The target is the flagellar protein FliJ from Sphingomonadales, possibly a single domain of it: MKTPYDGAMRVQQREIDDVRVAISVQVSQLVQIENNRAEVEAAMEREARIAAGDILFSSHAYVERMCAQRARLREDQAVVDAQLGRLRNKAMAAYSSFKAIESAADSFRTEAERARENAEQAQLDDRSATAFALGRGPVRRRSP

The starting design is a 79-residue minibinder: SKKELKVLLEIMIKLLEMLQKVYKEMKKSGGDKEDEKHILEQIEGLKKEIQMLTKILYKSEDKEEVEEIYEKIFKGRRR

Computed backbone of the complex, before any changes:
């Protein structure tokens, strides 16, 4: 059944989908960042073992680059985490708005059903009163 | 943070349940077929995102919790 809230519900559905798509982008970036961080940590662990076993071949430039990359990945992850936090708040707001609109639409449908049933009963009562005045009895009626 | 991602996952599951309810109501009322297609695409997309986020949150631990989440979103068609 159509309600005056159907347009607002479609707007909210689009906003929920927009948030979902944005979450998908950030989640994919988070997975990539976590994988890259694991690779950097493993590379630094291997370099530490090599340095411990052969002090003559320690590479300061390589370690410096790995530390810088680790720091950049930490910063990147913090940005993605912040974006996911904002998207979570948007998702909560969109959910709350949708539930409010859905509740209003449900109330409208319930009121419309009651109005239709009341109109049907009033019409049946008028027919029964007319039939009684013309010498006809009421018509028995059963809802399916 | 892991705690914030868990809250986000719970919200996404609630959104999925809501969209599935809307879809069922559209089918029951014989609604617009373009709208039905749109909401099915949204439902399937959201299922994929829930699965991806679940993998991030529950890597190799809490296998029972992951199974429970997957049962909710994929309807557990084991039997």
């Amino acid at each position: 059944m159509k309600t005056p809230y159907d347009g607002a519900m479609r707007v909210q559905q689009r906003e929920i989908d927009d948030v979902r798509v944005a979450i998908s982008v950030q989640v994919s970036q988070l997975v990539q960042i976590e994988n890259n961080r694991a690779e950097v940590e493993a590379a630094m662990e291997r370099e530490a073992r090599i340095a411990a076993g052969d002090i003559l071949f320690s590479s300061h430039a390589y370690v410096e680059r790995m530390c810088a990359q680790r720091a950049r990945l930490r910063e990147d992850q913090a940005v993605v985490d912040a974006q996911l936090g904002r998207l979570r708040n948007k998702a909560m707001a969109a959910y709350s708005s949708f539930k409010a609109i859905e509740s209003a639409a449900d109330s409208f449908r319930t009121e419309a059903e009651r109005a239709r049933e009341n109109a049907e009963q009033a019409q049946l009562d008028d027919r029964s009163a007319t039939a009684f005045a013309l010498g006809r009895g009421p018509v028995r009626r059963r809802s399916p | 943070s892991k705690k914030e991602l868990k809250v986000l996952l719970e919200i996404m599951i609630k959104l999925l349940e809501m969209l599935q309810k809307v879809y069922k109501e559209m089918k029951k009322s014989g609604g617009d077929k373009e709208d039905e297609k749109h909401i099915l695409e949204q439902i399937e997309g959201l299922k994929k995102e829930i699965q991806m986020l679940t993998k991030i949150l529950y890597k190799s631990e809490d296998k029972e919790e992951v199974e429970e989440i997957y049962e909710k979103i994929f309807k557990g068609r084991r039997r």

The site lies along the target's helices. The binder's first helix covers a largely hydrophobic strip that includes target I16, I23, L84, A91, M92, Y95 and F98, with charged residues such as R88 and E102 alongside. Its second helix follows the target from Q13 through R20 and V27 to E34. All structures and binding outcomes here are computed predictions, and none has been measured. Each mutant is built from and compared with the working design, the best so far, which at first is the starting design.

## Mutant 1: L15M and V22L

In the first helix, binder L15 rests on target I16 and Y95, and binder V22 on target F98. What do L15M and V22L do together?

The pair is predicted to be neutral and is not kept. M15 holds on to target I16 but loses Y95, while L22 still meets F98. Both positions remain hydrophobic, which probably explains the tolerance.

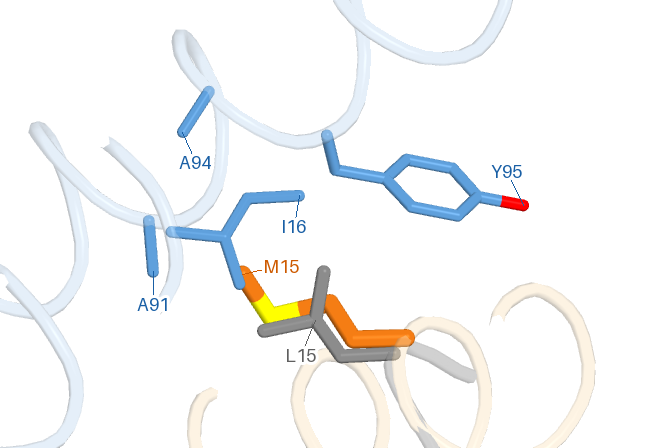
L15M near target I16, A91, A94 and Y95, with the old side chain in gray, the new one in orange and the target's residues in blue. These views use one predicted model apiece and draw its polar contacts as dashes; a bond that most other predictions lack is treated as absent in the text.

## Mutant 2: E67I

Binder E67, in the third helix, has no steady contact with the target. Does the hydrophobic mutation E67I matter?

It is expected to make no real difference, so the working design stands. I67 makes no steady contact either, and a hydrophobic side chain presumably adds little without a surface to cover.

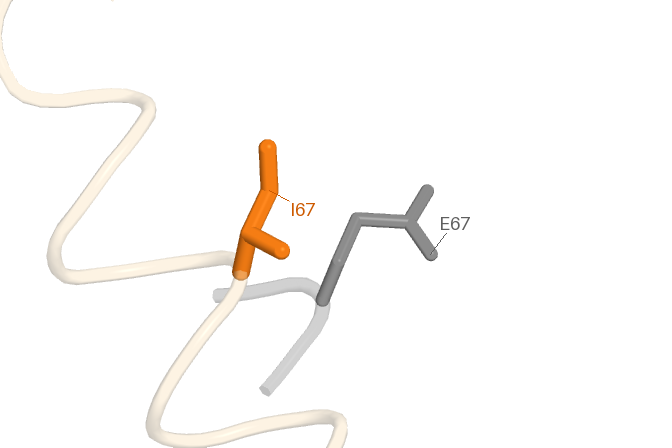
E67I, with no target residue close enough to be drawn.

## Mutant 3: E4R and K21R

Binder E4 only grazes target G85 and R88, while binder K21 forms a salt bridge with target E102. How does a mutant with E4R and K21R fare?

It is expected to help, and becomes the working design. R4 lies against target L30, Q77 and D81, forming a salt bridge with D81. R21 retains the bridge to target E102 and adds F98, though it sits near the positive K99. The binder also shifts: its L8 trades target R88 for V27 and L84, and its I11 trades A91 and M92 for I23. The new charge pair is a plausible cause, but neither mutation is tested alone.

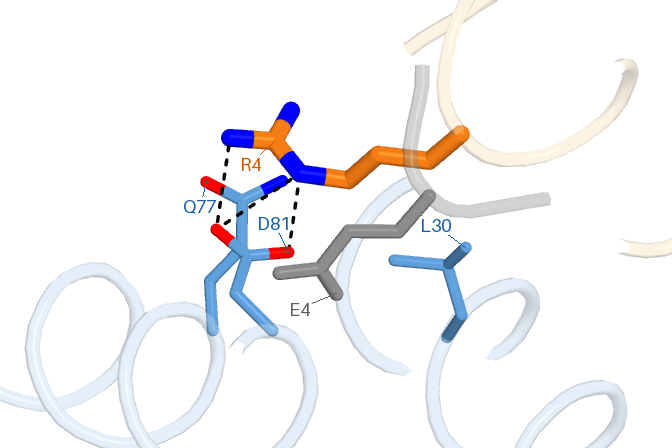
E4R with target L30, Q77 and D81, the old binder laid onto the new pose.

## Mutant 4: V7L

Binder V7 now only brushes target R88. What comes of the longer side chain in V7L?

The mutation is predicted to be neutral and is dropped. L7 does reach target R88, and the binder shifts so that its I11 regains target A91 and M92. However, binder R4 loses target L30 and Q77, and binder L8 loses V27. The gains and losses appear to cancel.

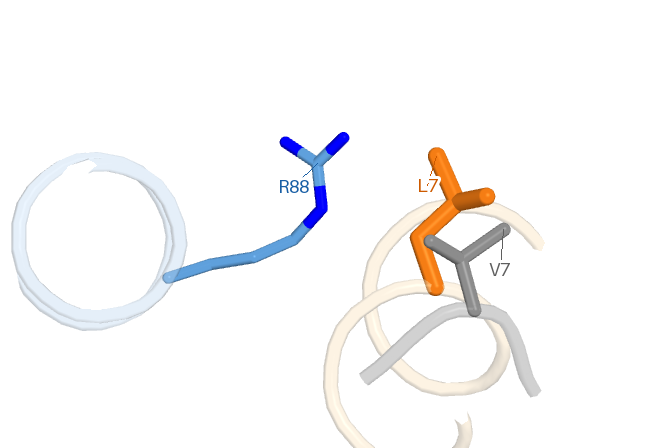
V7L beside target R88, the old binder laid onto the new pose.

## Mutant 5: I11V

Binder I11 sits against target I23 and R88. What happens when I11V removes one methyl group?

This is expected to hurt badly, and the working design keeps isoleucine. No reliable bound arrangement emerges, so there are no new contacts to read. The fit here may be sensitive to small changes in shape.

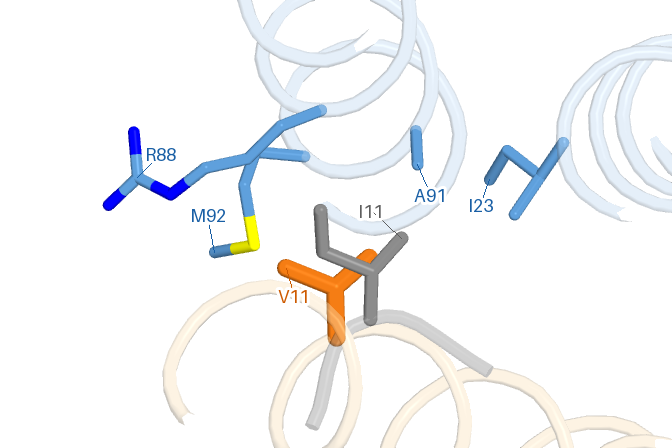
I11V among target I23, R88, A91 and M92.

## Mutant 6: I11M

I11M puts a longer, unbranched side chain in place of the same binder isoleucine, which touches target I23 and R88. How does it compare?

It is predicted to be strongly deleterious and is set aside. Again the binder cannot be placed with confidence. In this version of the design, being hydrophobic is apparently not enough at position 11.

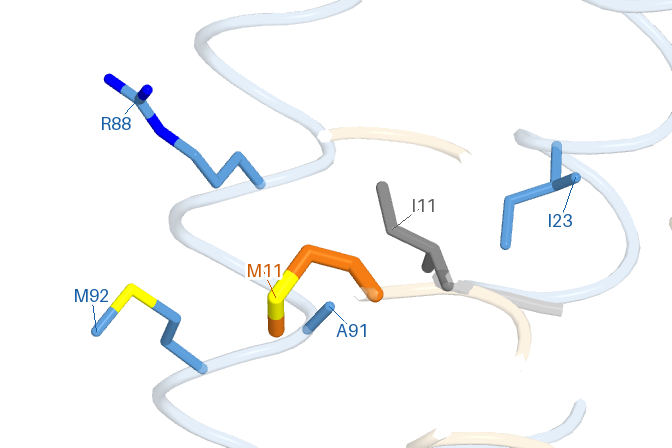
I11M among target I23, R88, A91 and M92.

## Mutant 7: M26D

Binder M26, late in the first helix, makes only glancing contact with target Q13. What is the effect of M26D?

The mutation is expected to hurt, so M26 stays. D26 just skims target R10, and the binder moves. Its I11 and E49 gain target M92 and S24, but its R4 loses L30 and Q77 and its L8 loses V27. Aspartate is a poor helix former and may disturb the binder's own structure.

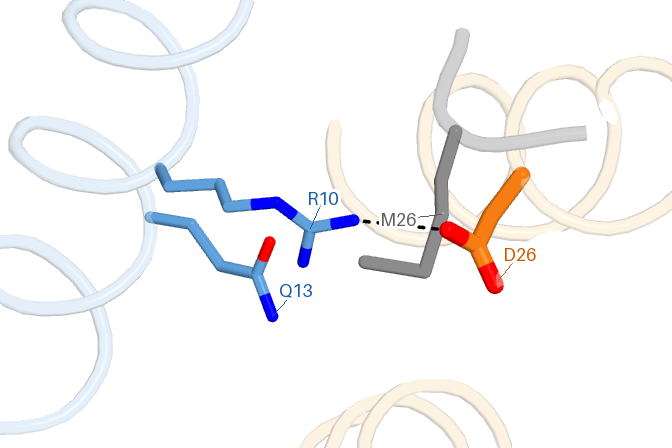
M26D near target R10 and Q13.

## Mutant 8: V7W and R21Q

Binder V7 hardly meets target R88, whereas binder R21 lies on target F98, near K99, and pairs with E102. What follows from combining V7W and R21Q?

The combination is predicted to be severely deleterious and is discarded. It yields no dependable model of the complex. Tryptophan may be too bulky, and glutamine cannot form a salt bridge, but the two effects cannot be separated.

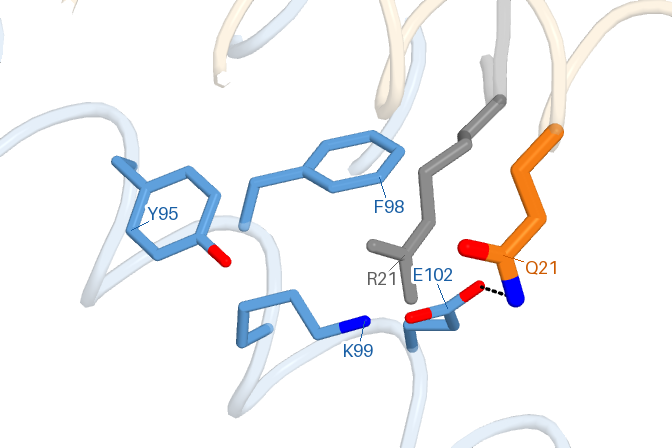
R21Q with target Y95, F98, K99 and E102.

## Mutant 9: R21K and E49K

Binder R21 forms a salt bridge with target E102, and binder E49, in the second helix, forms one with target R20. How do R21K and E49K perform?

They are expected to hurt and are not adopted. K21 preserves the bridge and the contact with target F98, but K49 loses its bridge and only grazes target S24. Binder V22 and E25 also come away from target M9. The charge reversal near target R20 is the likelier culprit, although it is not isolated.

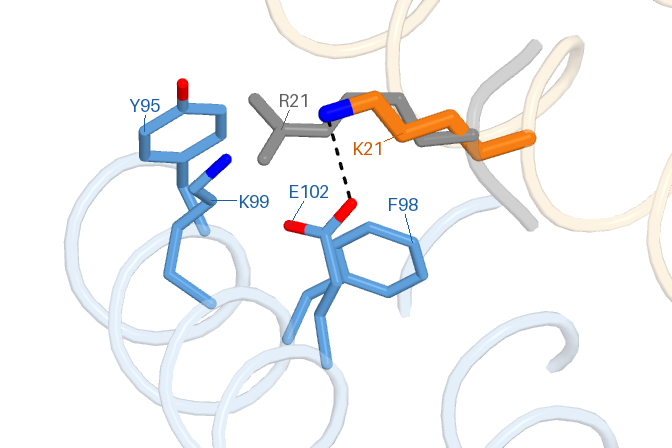
R21K with target Y95, F98, K99 and E102.

## Mutant 10: R4W and S29D

Binder R4 touches target L30 and Q77 and pairs with D81. At the other end of the helix, binder S29 hydrogen-bonds to target D6, R109 and the backbone of M1. What do R4W and S29D bring?

The predicted effect is large and deleterious, leaving the working design unchanged. The binder shifts, and W4 lies on target D81 and L84 with no salt bridge. D29 still bonds to target M1 but loses D6 and R109. Polar contacts go at both ends of the helix, and either loss could be responsible.

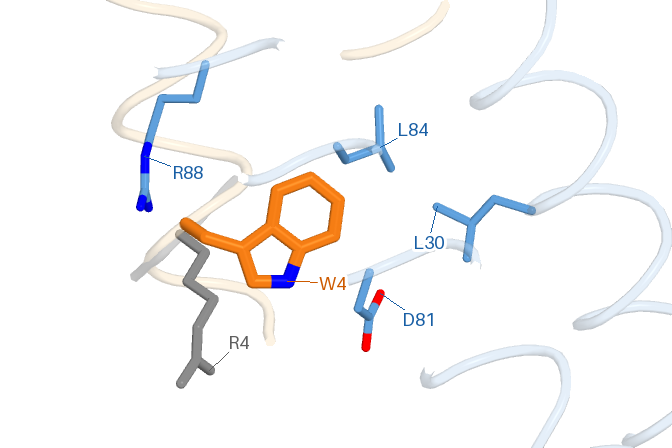
R4W with target L30, D81, L84 and R88, the old binder laid onto the new pose.

## Mutant 11: K14P

Binder K14, midway along the first helix, leans on target M92 and Y95. What does K14P do?

It is predicted to be deleterious, and lysine remains. P14 is left with a faint contact to target Y95, and binder Q42 loses its hydrogen bond to target Q13. Proline is short and cannot donate a backbone hydrogen bond, so it probably both uncovers the patch and strains the helix.

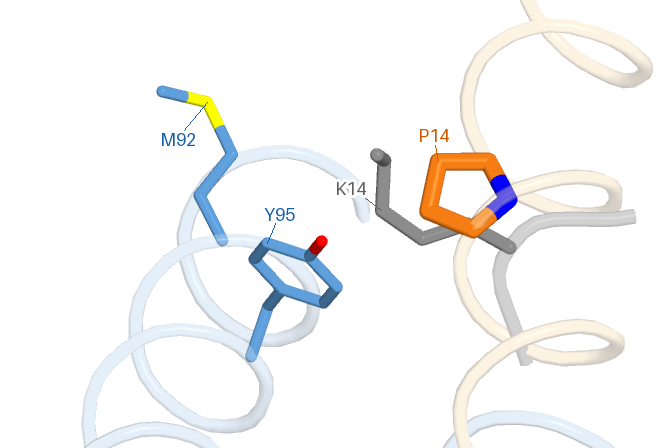
K14P next to target M92 and Y95.

## Mutant 12: K14M and E25Q

Binder K14 contacts target M92 and Y95. Binder E25 touches target M9 and pairs with R109, but also lies near the acidic E102 and D106. What is the result of K14M with E25Q?

The pair is predicted to be beneficial, and both mutations enter the working design. M14 covers target A91 as well as M92 and Y95. Q25 rests on target M9 and E102 and hydrogen-bonds to D106 and R109. Methionine likely suits the hydrophobic patch, while a neutral amide can bond to either charge without repulsion. How the gain divides between them is unknown.

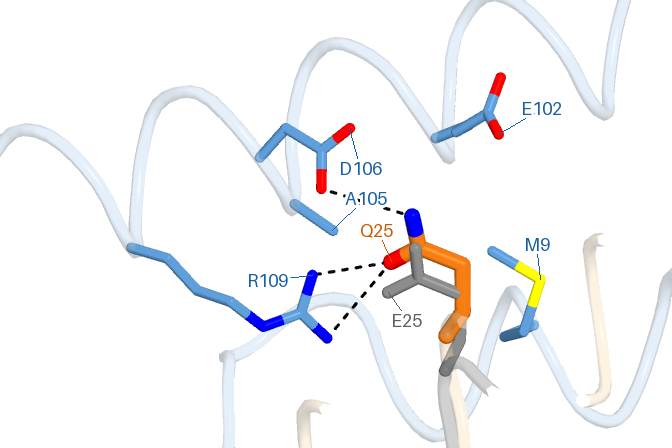
E25Q with target M9, E102, A105, D106 and R109.

## Mutant 13: L5V and E17K

Binder L5 lies against target L30, and binder E17 is only just in touch with target Y95. Where do L5V and E17K leave the design?

They are expected to hurt, and neither is retained. V5 has no steady target contact, and K17 stays marginal. Farther along, binder L15 loses target I16 and binder V22 loses M9. Valine may be too short to reach target L30, though the charge reversal could also contribute.

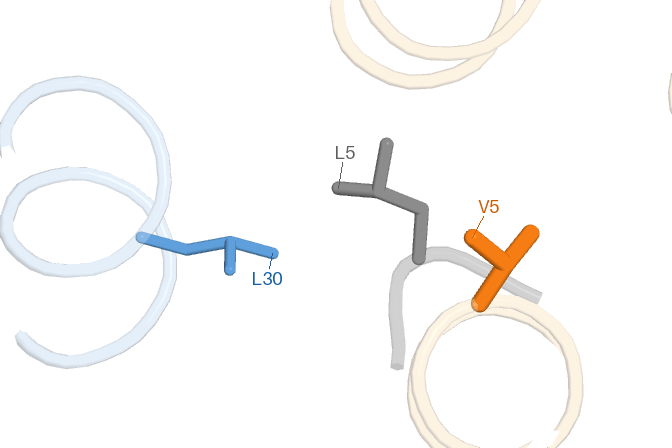
L5V near target L30.

## Mutant 14: M12F

Binder M12 rests on target I23. What changes with the aromatic ring of M12F?

The mutation is predicted to be neutral, so methionine stays. F12 meets the same target isoleucine. Binder I56 gains contact with target V31, while binder L8 loses I23. The ring seems to fit without offering any net advantage.

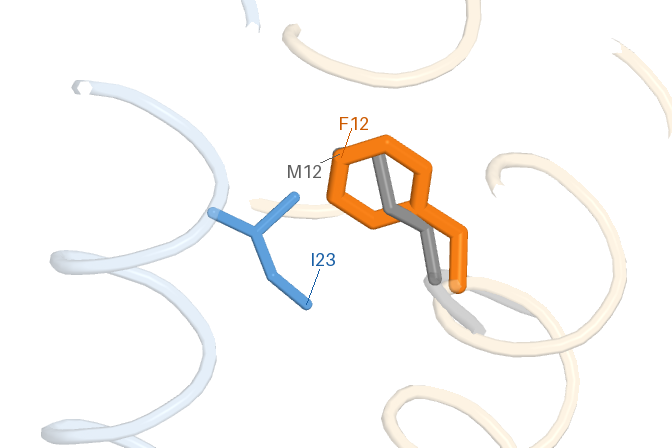
M12F beside target I23.

## Mutant 15: K28E and L53S

Binder K28 forms a salt bridge with target D106, lies along R109 despite their like charges, and makes a backbone hydrogen bond with M1. Binder L53, in the second helix, touches target V27. How do K28E and L53S affect predicted binding?

They are expected to hurt a great deal and are rejected. E28 barely reaches target M1, S53 barely reaches V27, and binder V22 and Q25 lose target M9. A charge pair and a hydrophobic contact disappear together, so this mutant cannot show which matters more.

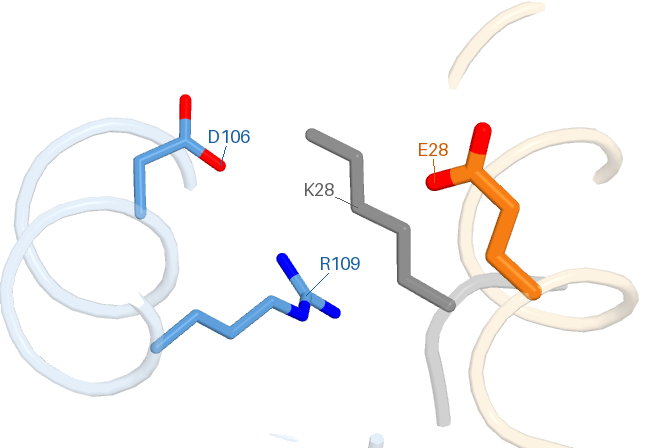
K28E with target D106 and R109.

## Mutant 16: I39Y and I56M

In the second helix, binder I39 sits on target Q13, and binder I56 brushes target V31. What do the larger side chains of I39Y and I56M do?

No real change is expected, and the working design stays as it is. Y39 still touches target Q13, M56 settles on V31, and binder E17 gains a hydrogen bond to Y95. Meanwhile binder L8 loses target I23, and binder L15 loses I16 and V19, perhaps offsetting those gains.

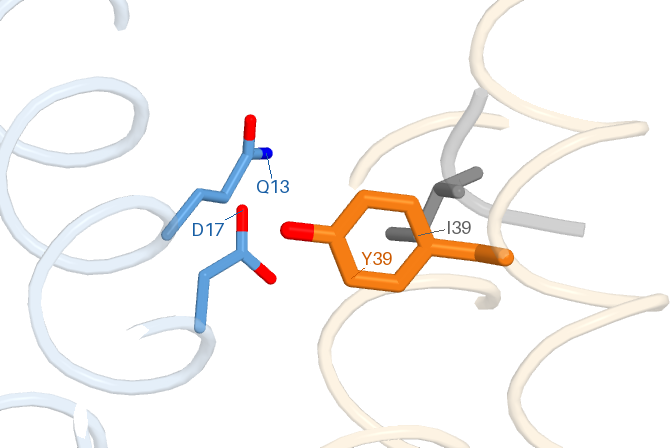
I39Y near target Q13 and D17.

## Mutant 17: R4Q and V7L

Binder R4 contacts target L30, Q77 and L84 and forms a salt bridge with D81, while binder V7 grazes target L84. What happens with R4Q and V7L?

Together they are predicted to be neutral and are not carried forward. Q4 still touches target L30 and L84 and hydrogen-bonds to Q77 and D81, and L7 lies on L84 and R88. The salt bridge thus seems replaceable by hydrogen bonds, at least with leucine at position 7.

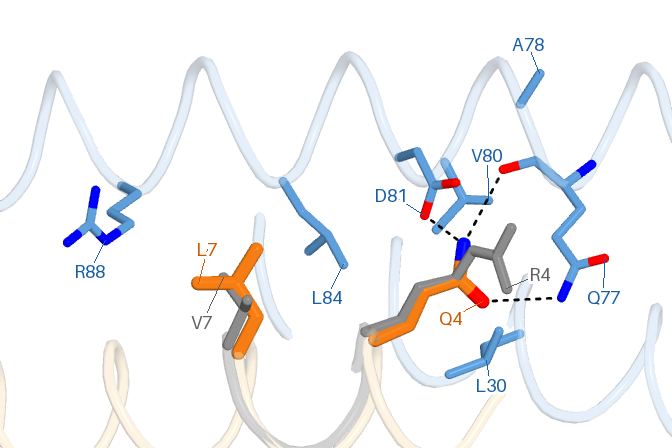
R4Q and V7L with target L30, Q77, D81, L84 and R88.

## Mutant 18: K28E

Binder K28 pairs with target D106 and also meets R109 and the backbone of M1. What does K28E do on its own?

It is predicted to be strongly deleterious, so lysine is kept. E28 has no steady target contact, binder V22 loses target M9, and binder Q25 loses its contact with E102 and its hydrogen bond to D106. Repulsion from target D106 probably outweighs any attraction to R109. This mutation could therefore account for the large loss in mutant 15 without L53S.

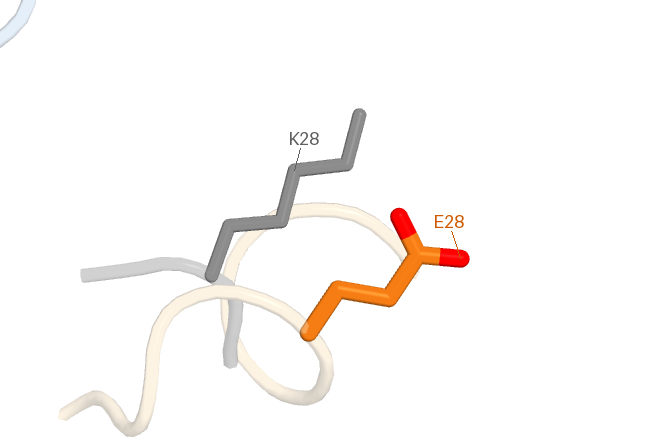
K28E, the old binder laid onto the new pose, with no target residue close enough to be drawn.

## Mutant 19: I11M

Binder I11 still touches target I23 and R88, in a working design that now includes M14 and Q25. What does I11M do here?

It is expected to help, and the mutant becomes the working design. M11 keeps target I23 and R88 and also reaches L87. The same mutation was strongly deleterious in mutant 6, and only K14M and E25Q separate the two backgrounds. They may steady the helix enough for methionine's reach to pay off, but the contacts do not settle this.

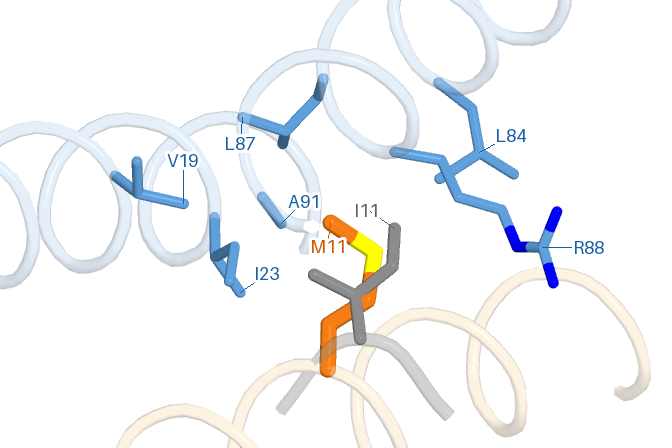
I11M among target V19, I23, L84, L87, R88 and A91.

## What the target wants

The best design overall is mutant 19, which carries E4R, I11M, K14M, K21R and E25Q: SKKRLKVLLEMMIMLLEMLQRVYKQMKKSGGDKEDEKHILEQIEGLKKEIQMLTKILYKSEDKEEVEEIYEKIFKGRRR

It is predicted to bind far better than the starting design, with a confidently modelled interface.

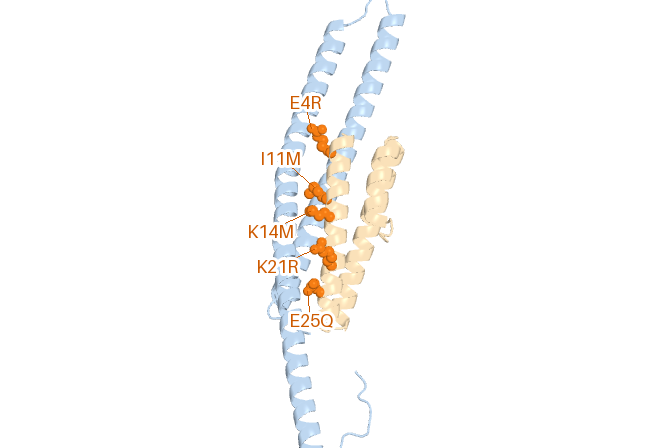
The final complex, with the target in pale blue, the binder in pale orange and the side chains that differ from the start as orange spheres.

The predictions favor a long first helix with a hydrophobic middle. Binder L5, L8, M11, M12, M14, L15, M18 and V22 cover the target strip running from L30 and L84 past I23 to Y95 and F98. Positions 12, 15 and 22 tolerate the hydrophobic swaps tried. Position 11 is more demanding: methionine is favored there once M14 and Q25 are present, but not before.

Toward the ends of that helix, the predictions favor matched polar groups. These are arginine or glutamine at binder position 4 for target D81, a positive residue at 21 for E102, a neutral amide at 25 between D106 and R109, and lysine at 28 for D106. Binder S29 adds hydrogen bonds to target M1, D6 and R109. The second helix supports the first, with binder Q42 bonding to target Q13, E49 pairing with R20, and L53 and I56 covering V27 and V31.

The mutations to avoid, by these predictions, are glutamate at binder position 28, valine at 11, proline at 14 and aspartate at 26. Tryptophan at 4 or 7, valine at 5 and lysine at 49 are also suspect, though each is tested only alongside another mutation.